# Substitutions in a minibinder against a streptococcal DeoR-family regulator

The starting design was an 82-residue helical minibinder that lay with helices 1 and 3 against a DeoR-family transcriptional regulator from Streptococcus. All structures and binding effects described here were model predictions, and experiments might show something different.

Target sequence, possibly a single domain: MIVKKAAEMIDYGDIIFIDAGTTTELLLEHLDHSKLTVVTNSIHHAAKLVDKNLQTLIIGGYVKNATDASVGQLAVSQLRQLNFDKAFIGMNGIDHSFLTTPDTEEAAIKKTVMDNAQRTYVLADDSKIGQTSFVKVERLEAVTIITNRSDSILLKEIKKKTKVIEV

Starting design: MTKAEEDLEYYLDIIRKLMKQQGYSEEQFEELEKFLREEFDKRADEPDEDRKQFVYQGIASVNDPEALQAFVEEQSKKFSSN

Backbone model:
């Protein structure tokens, strides 16, 4: 229950960023609508957030058809103007040193958000542990990883480098 | 209804909800809706992707009244009759 644990990290009155993706979409179902402000680059997330009566800010930019999420320099530029209490980011690969993802434009969004968030939570099941995708997004030490329990030797090494919450 | 027209209706619904959240009146939404539909129709010969990007810029513009005004002014300049 990765997304349920992620929701527990949210404090009253937080300004949070929620990444596009199917894992983060599940997180939306666990949000309390009191005083939370949510920033997202996902059109579909924004629609659901407004339906839940949550204060919502959508990031502009170039919309990728496959994900209905904005990317590109306009999106990055807007994100650079914002400070987040917490960010909830999906990731395609987590190896012994780096968080990685396959798309350079989506990587830029994730990196920019991480740079401007006080705390970043990476939401990834254990299938992502040991995978290395095309683009290095950031070093493990910059984030807290929320993942399911496993006996992975690599996960034990990752725990030496950063905080891992196992559910 | 074409795929682009279905996407327009979906995005207009999102715009309505965001405008309500930001404190715009129903009349302000209706004015923007009319503008977006007219401008969308003028772009009928453009690729669907470009038409989608136009409407998406409209969605993001409602975060701030000055951004909305700038968006409307910029799009009107592209078509001298507006």
């Amino acid at each position: 229950m990765i997304v349920k644990k992620a929701a527990e990290m949210i404090d009253y009155g937080d300004i949070i960023f929620i990444d596009a993706g199917t894992t983060t979409e599940l997180l939306l179902e666990h949000l309390d609508h009191s005083k939370l402000t949510v920033v997202t680059n996902s059109i579909h997330h924004a629609a659901k957030l407004v339906d839940k009566n949550l204060q919502t800010l959508i990031i502009g930019g170039y919309v990728k058809n496959a994900t209905d999420a904005s990317v590109g320099q306009l999106a990055v530029s807007q994100l650079r103007q914002l400070n987040f209490d917490k960010a909830f980011i999906g990731m395609n690969g987590i190896d012994h040193s780096f968080l990685t993802t396959p798309d350079t434009e989506e990587a830029a969004i994730k990196k920019t958000v991480m740079d401007n968030a006080q705390r970043t939570y990476v939401l990834a099941d254990d299938s992502k542990i040991g995978q290395t995708s095309f683009v290095k997004v950031e070093r493990l030490e910059a984030v807290t990883i929320i993942t399911n329990r496993s006996d992975s030797i690599l996960l034990k090494e990752i725990k030496k480098k950063t905080k891992v919450i196992e559910v | 209804m074409t795929k682009a027209e279905e996407d327009l209706e979906y995005y207009l619904d999102i715009i309505r909800k965001l405008m309500k959240q930001q404190g715009y009146s129903e009349e302000q939404f209706e004015e923007l809706e009319k503008f977006l539909r007219e401008e969308f129709d003028k772009r009928a010969d453009e690729p669907d992707e470009d038409r989608k990007q136009f409407v998406y810029q409209g969605i993001a513009s409602v975060n701030d009244p000055e951004a909305l005004q700038a968006f409307v002014e910029e799009q009107s300049k592209k078509f001298s009759s507006n």

Along binder helix 1, Tyr10, Tyr11, Ile14 and Leu18 covered a target helix bearing Ile43, His44, Ala47 and Val50, while Lys17 formed a salt bridge with the target's Asp51. Binder helix 3 and the following loop lay along the target's strands and loops from Leu57 to Ser70. Each mutant was built from, and compared with, the best design so far, called the incumbent.

## 1. Gln21Leu/Tyr56Glu/Ile59Trp

The binder's Gln21 had hydrogen-bonded to the backbone of target Leu54 and Thr56, and its Ile59 had touched target Ile58. Its Tyr56 had lain among target Ile43, Ile58, Gly60, Gly61 and Val63, hydrogen-bonding to Ser70 and the Ile59 backbone.

The mutant was predicted to bind far worse, and no reliable complex emerged. Lost hydrogen bonds, a charge in a largely nonpolar site and a bulky tryptophan were all plausible causes, but could not be separated.

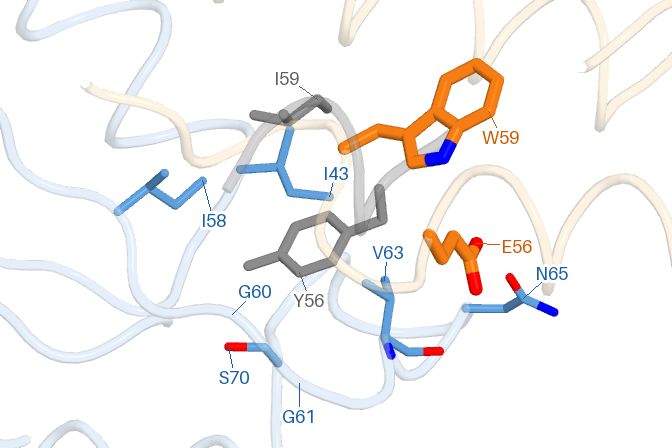
Tyr56Glu and Ile59Trp are superimposed near target Ile43, Ile58 and Val63, with old side chains gray, new ones orange and target residues blue. Dashes in these pictures mark polar contacts in a single prediction; only those that persist from model to model count as bonds in the text.

## 2. Leu18Phe

Leu18, in binder helix 1, had rested against target Val50. With phenylalanine there, the design was predicted to bind worse. The ring reached target Ala46, Val50, Thr56 and Ile58, so the contacts alone did not explain the loss. A rigid ring may have fitted this space less comfortably than leucine.

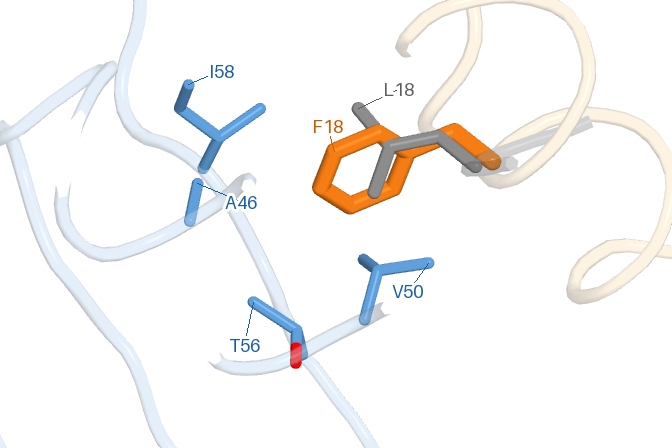
Leu18Phe is shown with target Ala46, Val50, Thr56 and Ile58.

## 3. Tyr10Lys

The ring of binder Tyr10 had leaned on target His44. Replacing it left predicted binding about the same. The lysine found no lasting partner on the target, which suggested that the original contact contributed little.

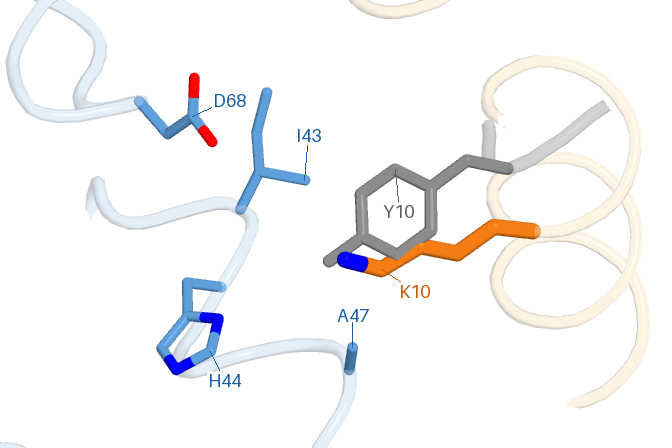
Tyr10Lys is shown near target Ile43, His44 and Ala47.

## 4. Gln21Tyr/Gln53Leu/Ile59Leu

Both binder glutamines had hydrogen-bonded to target backbone, Gln21 at Leu54 and Thr56, and Gln53 at Val63. Binder Ile59 had met target Ile58.

This combination was predicted to bind far worse and could not be placed on the target with confidence. Removing amides at separate parts of the interface may have loosened it, although no substitution was tested alone here.

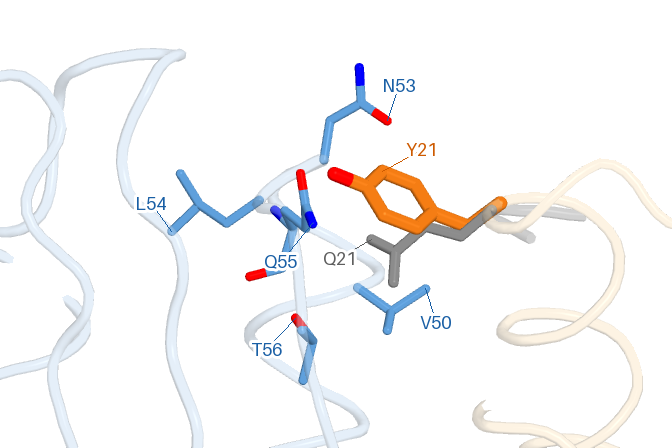
Gln21Tyr is shown beside target Leu54, Gln55 and Thr56.

## 5. Leu18Phe/Gln21Thr/Gln22Asn

These substitutions clustered at the end of binder helix 1. Leu18 had touched target Val50, Gln21 had bonded to the backbone of target Leu54 and Thr56, and Gln22 had grazed target Gln55 and Thr56.

Predicted binding was far worse, with no dependable arrangement of the two chains. Leu18Phe alone had cost less, so the other changes probably added to the damage, perhaps because threonine was too short to replace Gln21's hydrogen bonds.

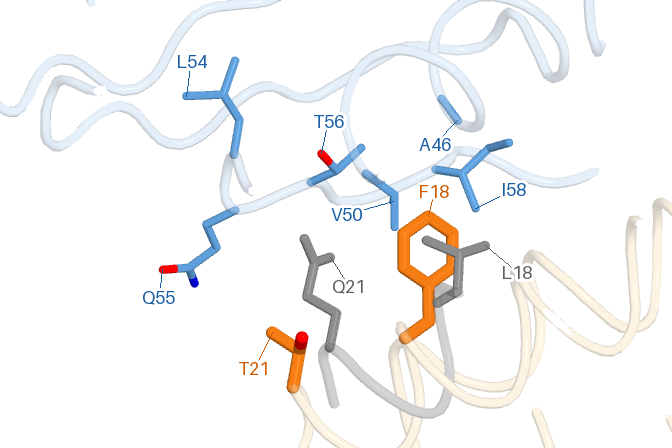
Leu18Phe and Gln21Thr are shown with target Val50, Leu54, Thr56 and Ile58.

## 6. Tyr10Phe

This substitution removed the hydroxyl from the binder ring that had touched target His44. The mutant was predicted to bind about as well as the incumbent. Phenylalanine contacted target Ile43, His44 and Ala47 without benefit, again suggesting that position 10 was tolerant in this pose.

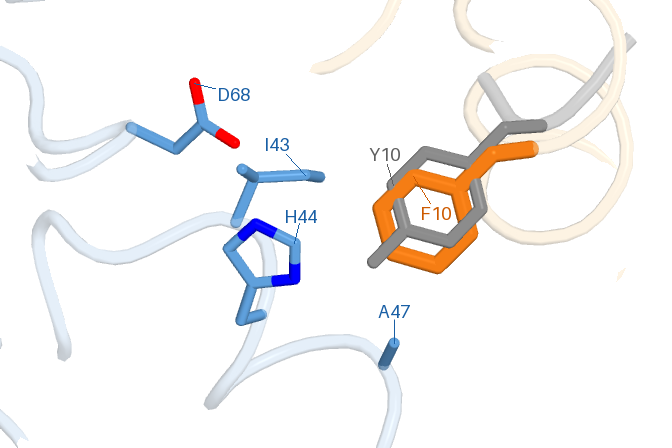
Tyr10Phe is shown against target Ile43, His44 and Ala47.

## 7. Asn63Ser

Asn63, in the loop after binder helix 3, had touched target Leu57 and hydrogen-bonded to the backbone of target Ile58. The serine mutant was predicted to bind far better and became the incumbent.

The binder shifted on the target. Ser63 lay against target Ile58 and Ile59 and hydrogen-bonded to Gln78 and the Gly60 backbone. Binder Ile14 gained contact with target Val50, Tyr56 with Asp68, and Gln57 with the Gly61 backbone. Meanwhile, binder Tyr11 left target Ile43, Lys17 lost its salt bridge, and Lys52 lost a hydrogen bond to Asn65. A smaller polar side chain probably let the binder settle more favorably against the target strand.

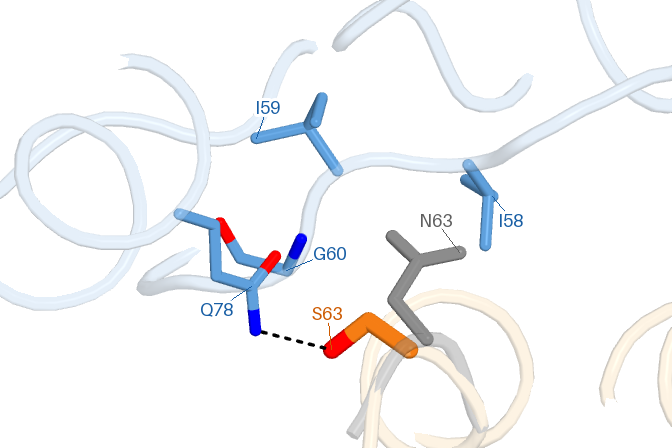
Asn63Ser is shown, with the two designs superimposed, beside target Ile58, Ile59, Gly60 and Gln78.

## 8. Leu18Lys

In the shifted pose, binder Leu18 had contacted target Val50 and Thr56. Lysine at this position was predicted to bind far worse, leaving no credible complex. The likely cause was a charge placed against a mostly nonpolar patch. Together with Leu18Phe, this suggested a site sensitive to both polarity and shape.

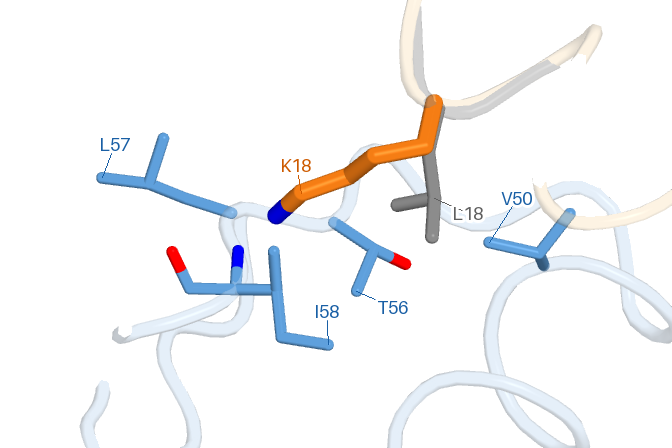
Leu18Lys is superimposed near target Val50, Thr56 and Ile58.

## 9. Leu18Thr/Gln21Ser/Gln22Asn

All three binder side chains were shortened. Leu18 had covered target Val50 and Thr56, Gln21 had touched Gln55 and bonded to the Thr56 backbone, and Gln22 had brushed Leu57 and Ile58.

The mutant was predicted to bind far worse, and its position on the target was uncertain. The end of helix 1 may have lost both nonpolar contact and hydrogen-bonding reach.

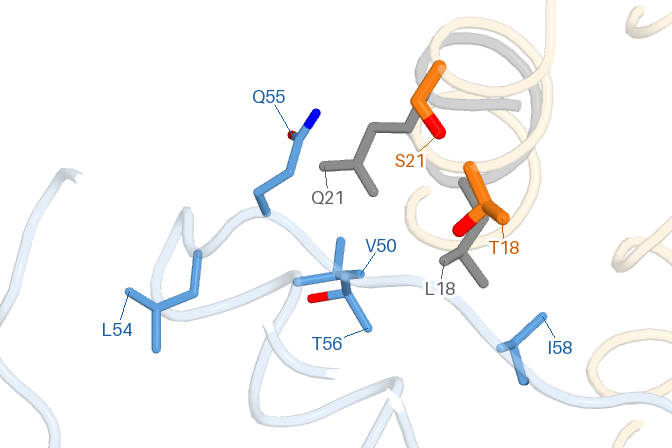
Gln21Ser and Leu18Thr are superimposed near target Val50, Gln55 and Thr56.

## 10. Ile59Phe

Ile59, in binder helix 3, had touched target Ile43 in the incumbent. Phenylalanine was predicted to bind better, and the substitution was carried forward with Ser63.

The ring spanned target Ile43, Ala46 and Ile58, apparently filling a hydrophobic hollow between helix and strand. Binder Tyr10 gained contact with target Ala47, and Tyr11 with Ile43 and Ala47. In exchange, binder Lys52 lost its salt bridge to target Asp68, and Ser63 lost its contacts with target Ile59 and Gly60.

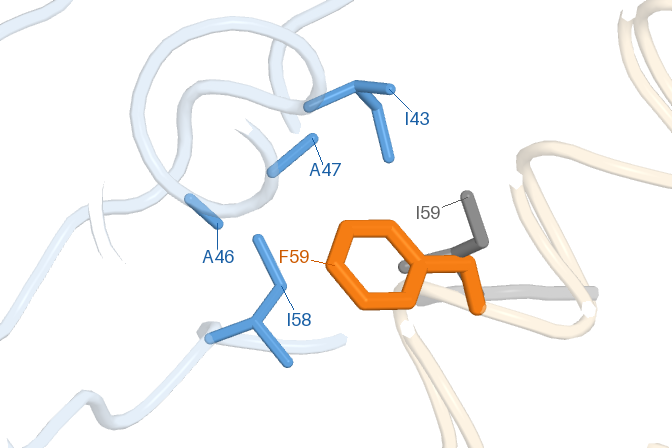
Ile59Phe is shown among target Ile43, Ala46, Ala47 and Ile58.

## 11. Leu18Val/Ser63Ile/Asp64Gln

Binder Leu18 had rested on target Val50 and Thr56. In the binder loop, Ser63 had touched target Leu57 and Ile58, bonding to the latter's backbone, and Asp64 had met target Gln78.

The prediction was for far worse binding, without a trustworthy complex. Isoleucine could not supply serine's hydrogen bond and may have crowded the strand, while valine may have fallen short of its partners. The individual costs remained unknown.

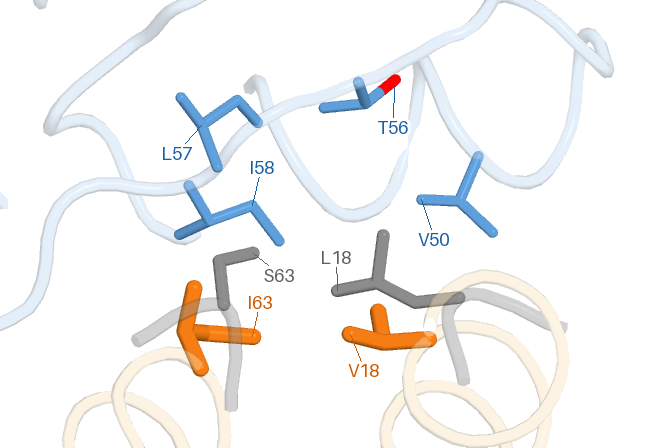
Ser63Ile and Leu18Val are shown with target Val50, Thr56, Leu57 and Ile58.

## 12. Phe59Leu

The binder's Phe59 had bridged target Ile43, Ala46 and Ile58. With leucine, predicted binding was essentially unchanged, and the incumbent kept phenylalanine.

Leucine retained both target isoleucines but not Ala46, and other contacts were traded, with binder Ser63 regaining its bond to target Gln78 and Tyr11 leaving Ala47. Aromaticity therefore seemed unnecessary. Reaching both isoleucines, which binder Ile59 had not done, may have mattered more.

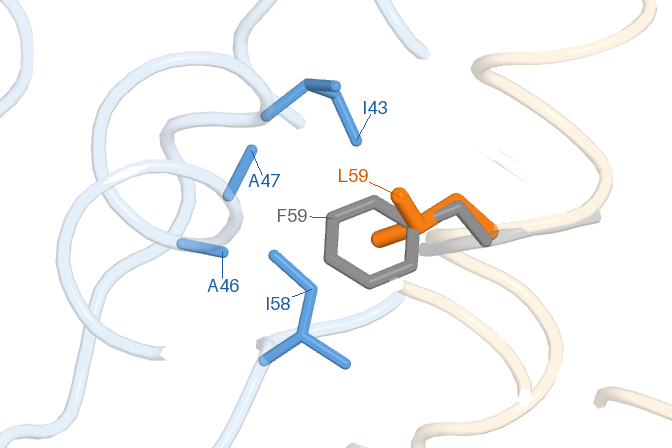
Phe59Leu is shown among target Ile43, Ala46, Ala47 and Ile58.

## 13. Tyr56Met

Tyr56, in binder helix 3, had contacted target Ile43, His44, Val63 and Asp68. The methionine mutant was predicted to bind far worse.

Methionine kept only Ile43 and Asp68. Helix 1 was also affected, as binder Tyr10 lost a hydrogen bond to target Asp51 and Leu18 parted from target Thr56. The broad tyrosine ring probably steadied the interface in a way that a flexible chain could not.

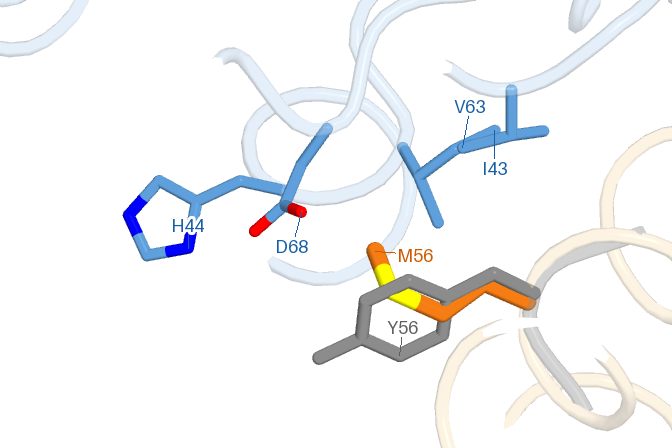
Tyr56Met is shown with target Ile43, His44, Val63 and Asp68.

## 14. Ala60Val

Binder Ala60, in helix 3, had shared a backbone-to-backbone hydrogen bond with target Gly60. Enlarging it gave a design predicted to bind worse.

Valine touched target Ile43, Ile58, Gly60 and Val63, and binder Ser63 and Asp64 gained hydrogen bonds to target Gln78. However, the backbone bond disappeared, and binder Leu18, Tyr56 and Ser63 each lost contact with a partner. The branched side chain probably wedged apart surfaces that alanine had allowed to meet.

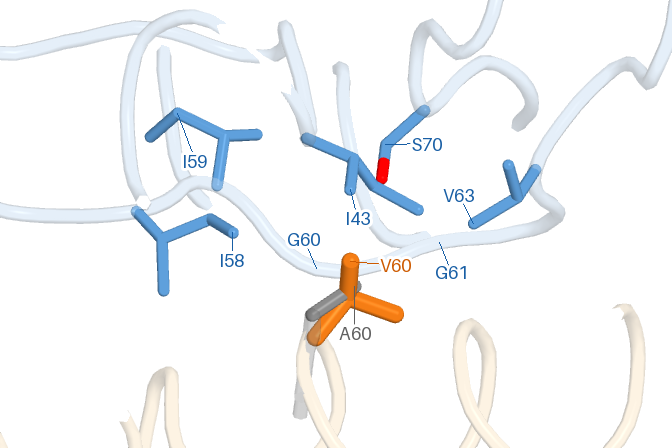
Ala60Val is shown among target Ile43, Ile58, Gly60 and Val63.

## 15. Asp64Asn

The binder loop's Asp64 had lain against target Gln78. The mutant was predicted to bind no better or worse. Asparagine kept the same contact, so the negative charge appeared dispensable.

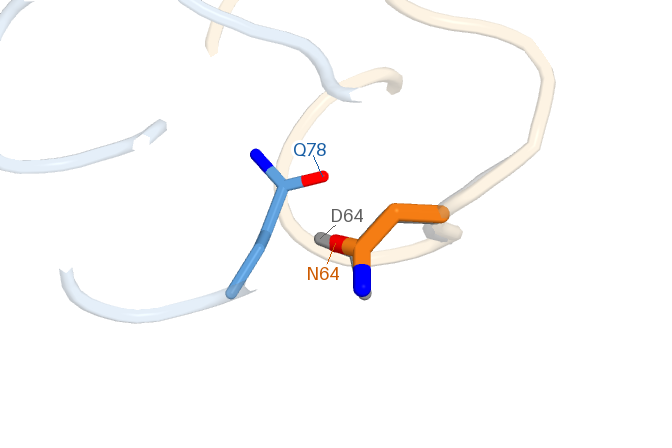
Asp64Asn is shown beside target Gln78.

## 16. Ile14Gly/Gln21Tyr/Ala67Met

Binder Ile14 had covered target Ala47 and Val50, and Gln21 had bonded to the backbone of target Leu54 and Thr56. Ala67, in binder helix 4, had touched target Leu74.

Together the substitutions were predicted to bind worse. Glycine only grazed Val50, and tyrosine touched Gln55 without the backbone bonds, while methionine reached target Gly60 and Leu74. Binder Ala60 also lost its backbone bond. The losses along helix 1 probably outweighed any gain, though blame could not be assigned to one change.

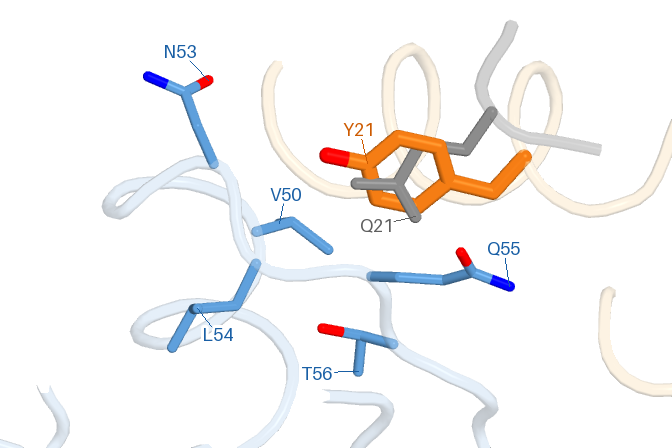
Gln21Tyr is shown with target Val50, Leu54, Gln55 and Thr56.

## 17. Gln22His/Gln53Arg/Ala70Leu

Binder Gln22 had only skimmed target Thr56, Gln53 had hydrogen-bonded to the backbone of target Val63, and Ala70 had made no consistent contact. This mutant was predicted to bind better and replaced the incumbent.

His22 hydrogen-bonded to the backbone of target Thr56. Arg53 kept the Val63 bond, lay against target Tyr62, and bonded to both Tyr62 and Asn65. Leu70 just reached target Leu74, and binder Ala60 gained contact with target Ile58. The added hydrogen bonds were a plausible explanation, but no substitution was isolated.

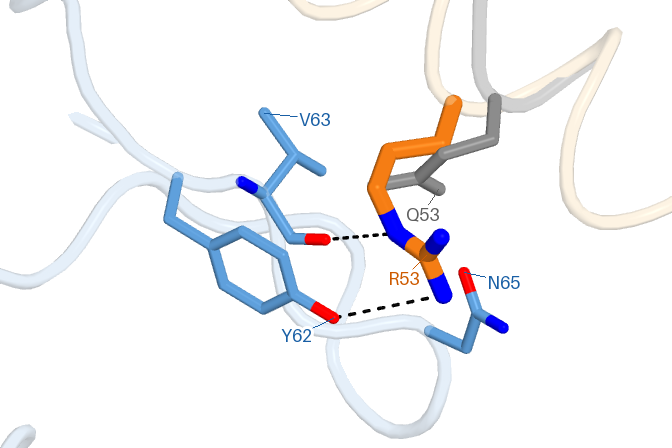
Gln53Arg is shown with target Tyr62, Val63 and Asn65.

## What the target favored

The best design carried Gln22His/Gln53Arg/Ile59Phe/Asn63Ser/Ala70Leu. It had a confidently modelled interface and was predicted to bind far better than the starting design.

Final design: MTKAEEDLEYYLDIIRKLMKQHGYSEEQFEELEKFLREEFDKRADEPDEDRKRFVYQGFASVSDPEALQLFVEEQSKKFSSN

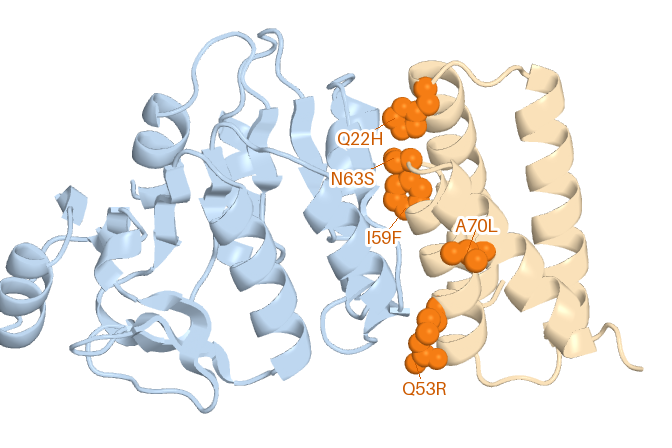
The final complex is shown with the target pale blue, the binder pale orange and the substituted side chains as orange spheres.

The predictions favored a hydrophobic center over target Ile43, Ala46, Ala47, Val50 and Ile58. On the binder, this meant tyrosine at 56, leucine at 18, and phenylalanine or leucine at 59, with Ile14 alongside. Where the binder approached the target backbone around Ile58 and Gly60, small residues fared best: alanine at 60 and serine at 63.

Around that center, the predictions favored polar side chains long enough to reach the target, namely Gln21 and His22 near target Leu54 and Thr56, and Arg53 near Tyr62, Val63 and Asn65. This evidence came only from combined substitutions, although every mutant that replaced Gln21 was predicted to bind worse. Binder position 64 tolerated loss of its charge, and position 10 tolerated change in the starting pose.

The changes to avoid, by these predictions, were a charge or a ring at binder position 18, loss of the ring at 56, and added bulk at 60. Touching more target residues was not enough, and a larger side chain seemed to help only where the target had room for it.